Side-chain replacements in a minibinder for acetyl-CoA carboxylase

The target was acetyl-CoA carboxylase from Pediococcus argentinicus.

Target sequence, possibly a single domain: MNDDISIIWGRVEQLFKHKYQTMYWIEVYNDRFDDTYNFFFYAKEKFGRQRSIPLHTVKDYHLEHLEGIIDELKKRTQLTIKFGGFDKLYWPKSQKLIQRKASEVE

Starting minibinder, 79 residues: MEKFDKEMLIIVNKLEDLVNEIKNGTSKESPDDLRLYVKHYAYEVEKAKEKYNVKGDESDLLKKFRELKKEAFELIEEM

Predicted starting complex, target first:
Amino acid sequence: MNDDISIIWGRVEQLFKHKYQTMYWIEVYNDRFDDTYNFFFYAKEKFGRQRSIPLHTVKDYHLEHLEGIIDELKKRTQLTIKFGGFDKLYWPKSQKLIQRKASEVE
Amino acid sequence: MEKFDKEMLIIVNKLEDLVNEIKNGTSKESPDDLRLYVKHYAYEVEKAKEKYNVKGDESDLLKKFRELKKEAFELIEEM
Repeated sequence: MNDDISIIWGRVEQLFKHKYQTMYWIEVYNDRFDDTYNFFFYAKEKFGRQRSIPLHTVKDYHLEHLEGIIDELKKRTQLTIKFGGFDKLYWPKSQKLIQRKASEVE
Repeated sequence: MEKFDKEMLIIVNKLEDLVNEIKNGTSKESPDDLRLYVKHYAYEVEKAKEKYNVKGDESDLLKKFRELKKEAFELIEEM
């Protein structure tokens, strides 16, 4: 059962307005202090400011659980998902390196 | 770095506004959502530090952010 994905996707649907010349993406932060995965929604207008809105805190702090959420989210949306705080970590199922967050965000 | 300070000031002001809304009783967000907002601002600080290669916590704005974050969590705990 993955109530986390239902909450995350529900909020993404409300926030994703498909505005002209606006980039949207999701960032996931590995909060090692609280042992949570924090999800944020970002929107950046081409010539404007970047906005970010919290989506959800995943309290089930197992990378296997997070991998399942990400896999399901990718089935529902084409939005880019960026990861912060996962340096040198691998997805347990796929065994792929978790991409680092870019040092500069457009 | 001057650009770093500009970005930090924006983040500090947002957190300060959130703290003031809690103190004034005008916030309509749940405690859990408020905690996520505070963590979001902390994440934005870390992204800004990485973007401009800032090391440590020496600036006045970073110190102010830390104090506001501590105050925010304390206020939320009492809700």

Every statement about binding rests on a computed assessment of a predicted structure, and nothing was measured.

The first candidate carried Leu36Phe+Lys47Tyr, both in the binder's second helix. The starting design had no reliable placement on the target, so neither old residue had known partners. The pair ranked worse. It could not be placed either, which left no contacts to explain the result, and the starting design remained the running best.

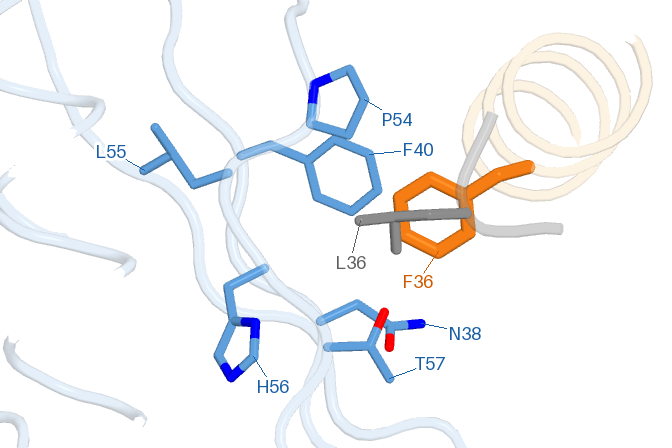
Leu36Phe is shown with the old side chain in gray, the new one in orange, and target residues including Phe40, Pro54 and His56 in blue. Here and below, any dashes link polar atoms that lie close in one sampled model; some don't hold up in repeat predictions, and the text doesn't count them.

Next came Ile10Val+Tyr37Trp, in the first and second helices, again at positions without known partners. This candidate was predicted to bind more tightly and became the running best. A defined complex now emerged, in which Trp37 lay against the target's Ile53 and Pro54 while Val10 made no lasting contact. The larger ring may have anchored the helix on that nonpolar patch, although the two replacements were not tested separately.

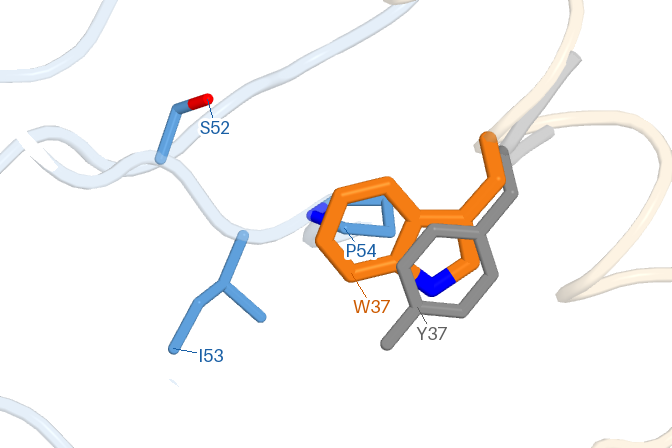
Tyr37Trp appears beside the target's Ser52, Ile53 and Pro54.

Tyr43Phe removed a hydroxyl from the second helix. The tyrosine had hydrogen-bonded to the target's Glu27 and rested against that residue, Tyr29 and Phe40. Predicted binding was much weaker, and the binder lost its defined position. Since phenylalanine keeps the ring, the hydrogen bond was probably what mattered.

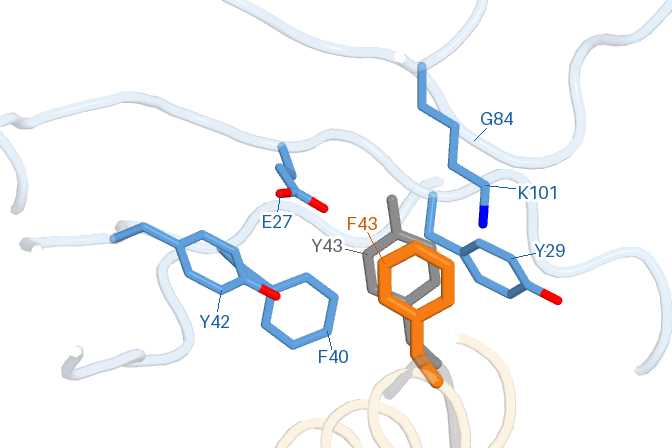
Tyr43Phe is drawn with target residues including Glu27, Tyr29 and Phe40.

In Leu36Ser+Lys69Arg, the old leucine had touched the target's Asn38, Phe40, Pro54 and His56, while the lysine, in the third helix, had no regular partner. The combination was computed to be unfavorable and gave no dependable complex. Lost nonpolar contact may have hurt in this particular sequence, but the pair could not show which replacement was responsible.

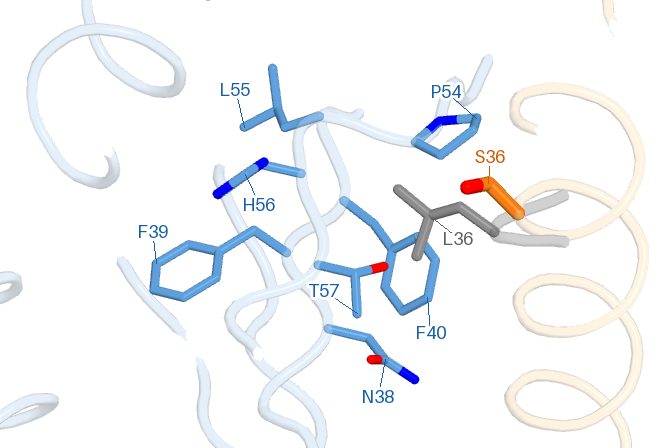
Leu36Ser is shown near the target's Asn38, Phe40, Pro54 and His56.

His40Asn changed a second-helix residue that had leaned on the target's Phe40 and Ser52 and hydrogen-bonded to that serine. It was predicted to diminish binding, and the binder's placement became uncertain. Asparagine can also form hydrogen bonds, but it likely lacked the reach and flat ring that let histidine serve both partners.

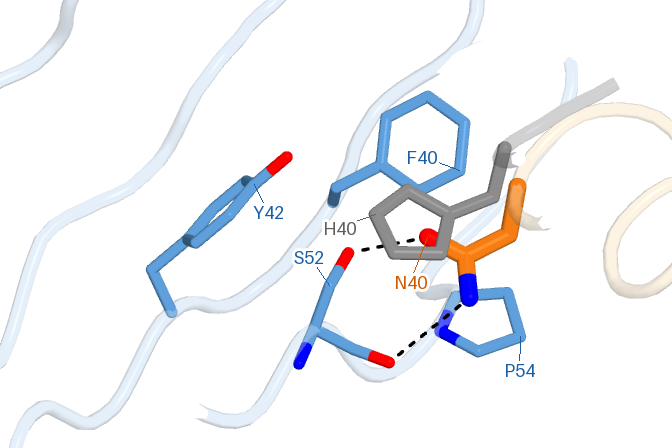
His40Asn faces the target's Phe40, Tyr42, Ser52 and Pro54.

Lys39Ala+Lys69Arg paired a second-helix lysine, which formed a salt bridge with the target's Asp34, with the unengaged lysine of the third helix. The candidate ranked better, and both replacements were carried forward. Ala39 sat against the target's Asn38, Arg69 reached the target's Phe33, and the binder's Arg35 took over the bridge to Asp34. The binder's Leu36 and Tyr43 gained the target's Leu55 and Gly84, respectively, while Trp37 left the target's Ile53 and Glu44 lost a hydrogen bond to the target's Tyr42. The small alanine may have let the helix resettle without sacrificing the charge pairing.

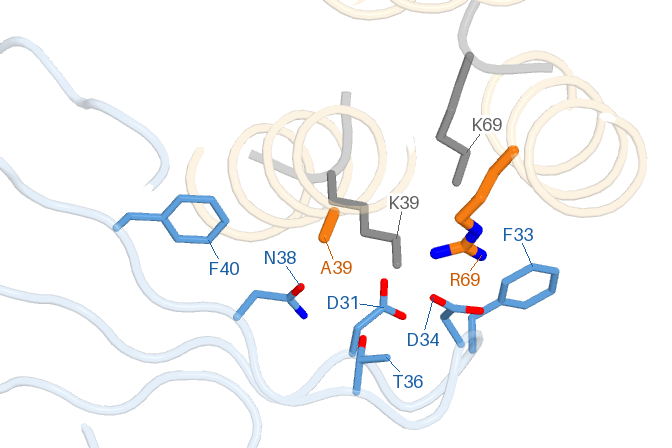
Lys39Ala+Lys69Arg is shown with target residues including Phe33, Asp34 and Asn38.

Phe73Leu exchanged a third-helix ring that had lain against Phe33 and Asp34 in a target loop. This candidate was predicted to bind more weakly. Leu73 kept only Phe33, and the binder also lost the Arg35 salt bridge and Ala39's contact with the target's Asn38. In this setting, the smaller side chain apparently loosened the hold around the loop.

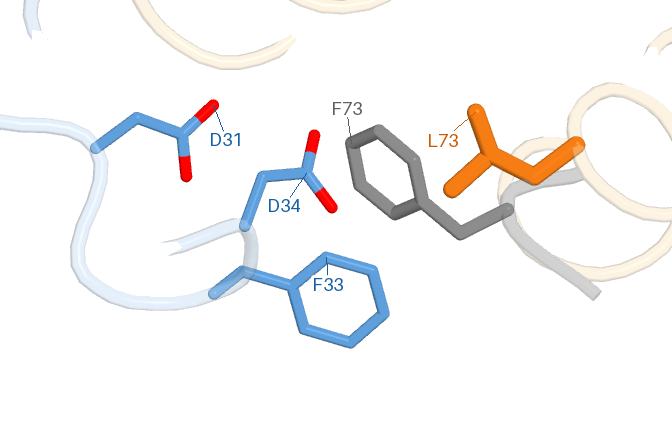
Phe73Leu lies next to the target's Asp31, Phe33 and Asp34.

Ala42Val+Lys47Gly altered two second-helix positions. The alanine had only grazed the target's Tyr29, whereas the lysine had a salt bridge to the target's Glu27 and a hydrogen bond to its Tyr42. The pair ranked far worse, with no trustworthy placement. Glycine can make neither of those bonds and tends to destabilize helices, which seems a likely cause, though the branched valine may have contributed.

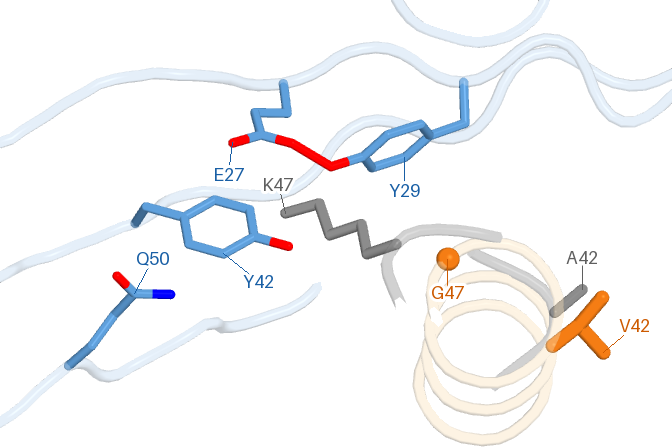
Ala42Val+Lys47Gly appears with the target's Glu27, Tyr29, Tyr42 and Gln50.

Tyr43Ile returned to the tyrosine that bonded to the target's Glu27 and by now also touched Tyr29, Phe40 and Gly84. The replacement was computed to be strongly unfavorable, and no clear complex formed. Isoleucine offers neither hydroxyl nor ring, so nonpolar bulk alone appeared insufficient here.

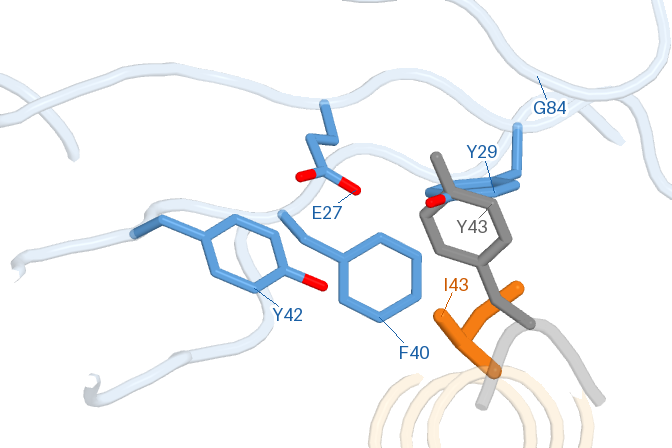
Tyr43Ile is drawn among the target's Glu27, Tyr29, Phe40, Tyr42 and Gly84.

Leu36Ser was then tried alone, at a point when the leucine touched the target's Asn38, Phe40 and the stretch from Pro54 to Thr57. It was predicted to boost binding greatly and became the running best. Ser36 kept the Pro54 contact and hydrogen-bonded to Thr57, while Trp37 regained the target's Ile53. A small polar residue probably fitted more closely against this strand.

This candidate differed from the earlier Leu36Ser+Lys69Arg candidate only in having alanine instead of lysine at position 39. The serine's predicted benefit therefore depended on its neighbor one helical turn away.

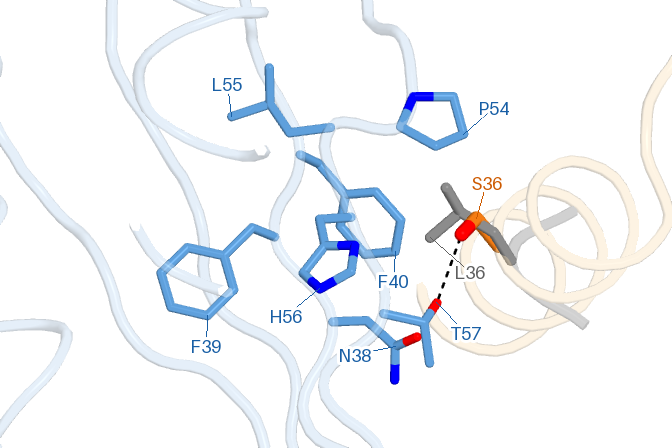
Leu36Ser is shown beside target residues including Phe40, Pro54 and Thr57.

Ser36Asn+Lys47Glu changed that serine, with its bond to the target's Thr57, and the lysine that engaged the target's Glu27 and Tyr42. Predicted binding fell sharply, and the binder could not be reliably positioned. A glutamate facing Glu27 would be expected to turn attraction into repulsion, and asparagine may also have suited the serine's site poorly.

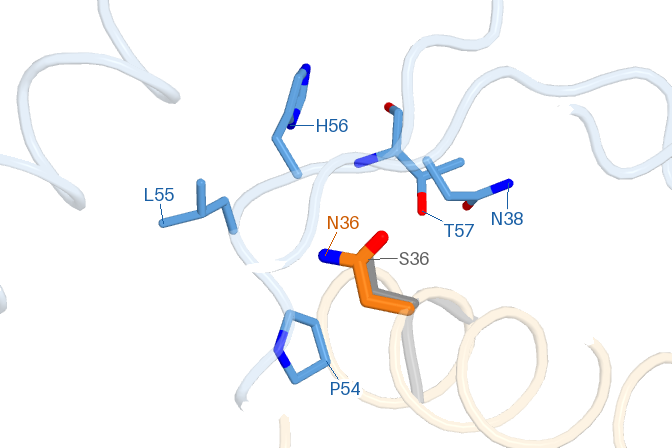
Ser36Asn is overlaid on the earlier design's pose, near the target's Asn38 and Pro54 through Thr57.

Asn53Gly lay in a binder loop, where the asparagine had no persistent contact with the target. Predicted binding was essentially unchanged, and the replacement was not kept. Glycine found no partner either. The binder's Glu46 lost touch with the target's Tyr29, which suggested that this contact counted for little.

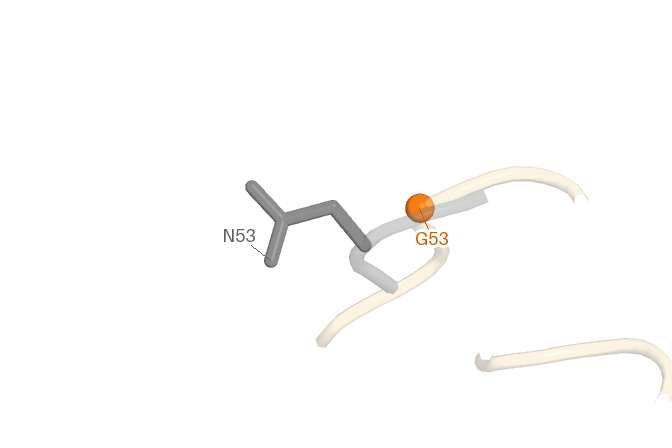
Asn53Gly is shown with no target residue near enough to draw.

Trp37Tyr+Phe73Arg replaced two rings, the first lying on the target's Ile53 and Pro54 and the second on its Phe33 and Asp34. The candidate ranked worse. Tyr37 held only Pro54, while Arg73 still touched Phe33 and formed a salt bridge with Asp34. The binder's Arg69 gained bridges to the target's Asp31 and Asp34, but Arg35 lost its own. Exposed charge pairs compete with water, and these perhaps could not repay the reduced nonpolar packing.

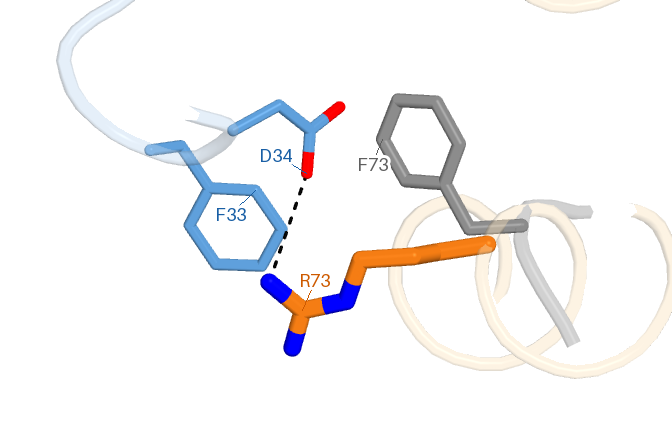
Phe73Arg sits beside the target's Phe33 and Asp34.

Ser36Lys put a long, charged side chain where serine had met the target's Pro54 and Thr57. The candidate was predicted to bind far more weakly and had no settled position. Lysine probably gave up the short hydrogen bond and pushed a charge into a close-fitting part of the interface.

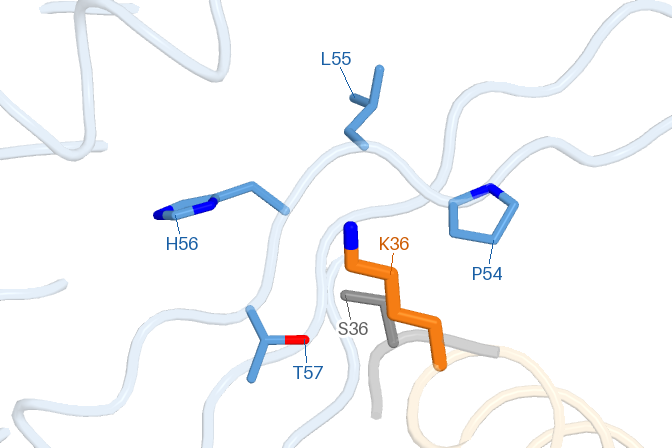
Ser36Lys is drawn with the target's Pro54, Leu55, His56 and Thr57.

Tyr43Phe+Arg69Ile involved the tyrosine bonded to the target's Glu27 and the arginine resting on its Phe33. Together they were computed to be highly unfavorable, leaving no credible complex. Removing the hydroxyl had been enough to do this before, so little could be concluded about Ile69.

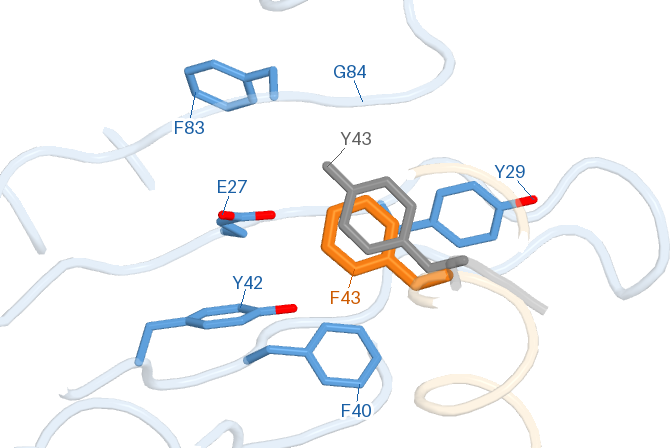
Tyr43Phe appears with target residues including Glu27, Tyr29, Phe40 and Gly84.

Phe73Leu came up again, with the phenylalanine still against the target's Phe33 and Asp34. This time it was predicted to boost binding, and it joined the running best. Leu73 kept both loop contacts, and the Arg35 salt bridge survived. The only difference from the earlier attempt was serine at binder position 36, which may have seated the binder so that leucine could reach both residues. The contacts did not explain why leucine then outranked phenylalanine.

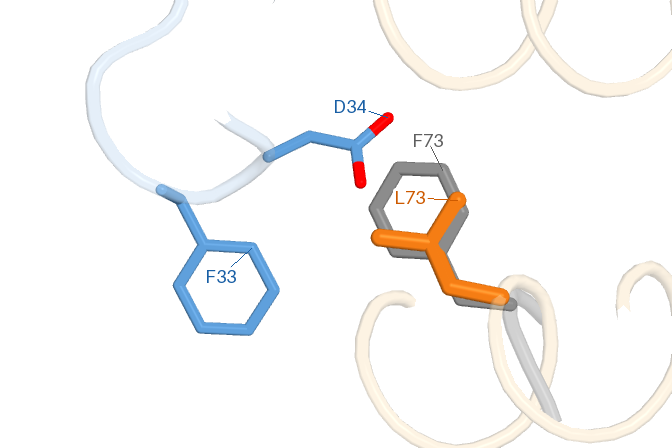
Phe73Leu is shown against the target's Phe33 and Asp34.

Trp37Ile+Tyr43Phe changed the tryptophan covering the target's Ile53 and Pro54, along with the tyrosine at the target's Glu27, Tyr29, Phe40 and Gly84. It ranked far worse, and its placement was unresolved. The missing hydroxyl again offered a sufficient explanation, although a smaller residue at position 37 could have added to the loss.

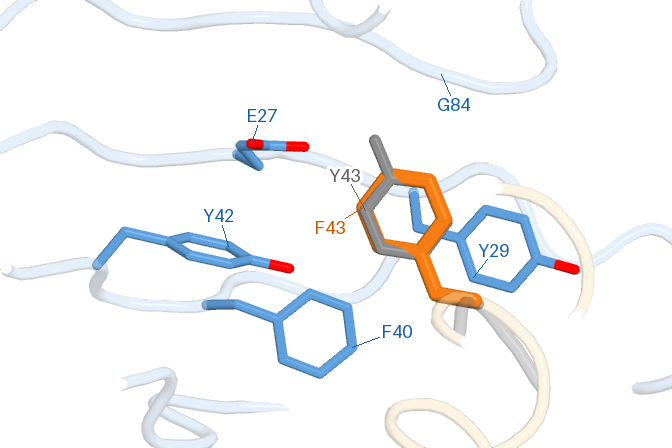
Tyr43Phe is surrounded by the target's Glu27, Tyr29, Phe40, Tyr42 and Gly84.

In Ser36Gly+Lys47Pro, the serine had touched the target's Pro54 and now bonded to both the side chain and backbone of Thr57, while the lysine still held the target's Glu27 and Tyr42. The pair was predicted to diminish binding severely, and no reliable complex remained. Both replacements removed bonding groups, and both could have disturbed the second helix, proline especially because it lacks a backbone amide hydrogen.

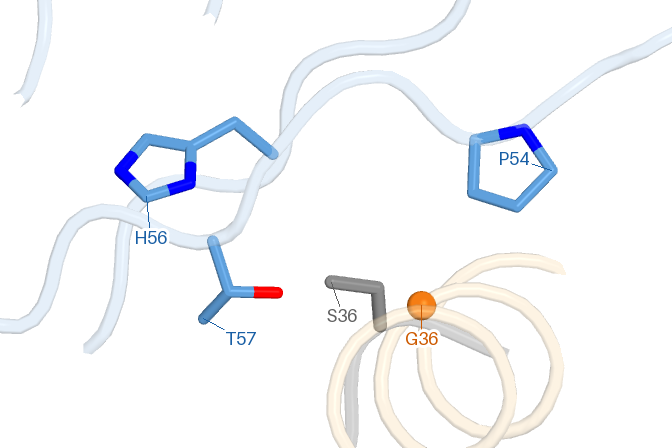
Ser36Gly lies near the target's Pro54, His56 and Thr57.

The best design overall carried Ile10Val+Leu36Ser+Tyr37Trp+Lys39Ala+Lys69Arg+Phe73Leu. It ranked far better than the start, and its interface was predicted with confidence.

Final sequence: MEKFDKEMLVIVNKLEDLVNEIKNGTSKESPDDLRSWVAHYAYEVEKAKEKYNVKGDESDLLKKFRELRKEALELIEEM

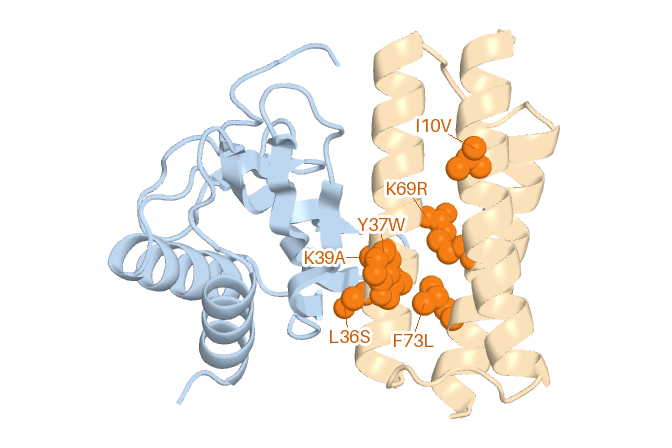
The whole final complex shows the target in pale blue and the binder in pale orange, with side chains that differ from the start as orange spheres.

Against this target, the predictions favored a binder whose second helix lay across the target's strands. They called for tyrosine at position 43, with its hydroxyl on the target's Glu27, and histidine at 40, against the target's Phe40 and Ser52. They preferred a small hydrogen-bonding serine at 36 for the target's Thr57, together with a small alanine at 39. Tryptophan at 37, over the target's Ile53 and Pro54, and lysine at 47, beside its Glu27 and Tyr42, also appeared favored, though only paired replacements tested them.

Around that core, the binder's Asp32, Asp33, Arg35 and Glu50 met opposite charges on the target's Lys59, Arg11, Asp34 and Arg100, respectively, but none was varied. From the third helix, Arg69 and Leu73 covered the target's Phe33, with leucine preferred over phenylalanine only once Ser36 was present. The predictions argued against removing the hydroxyl at 43, shortening His40 to asparagine, placing lysine at 36, or trading the rings at 37 and 73 for tyrosine and arginine. Candidates with an acidic or helix-breaking residue at 47 were also strongly disfavored.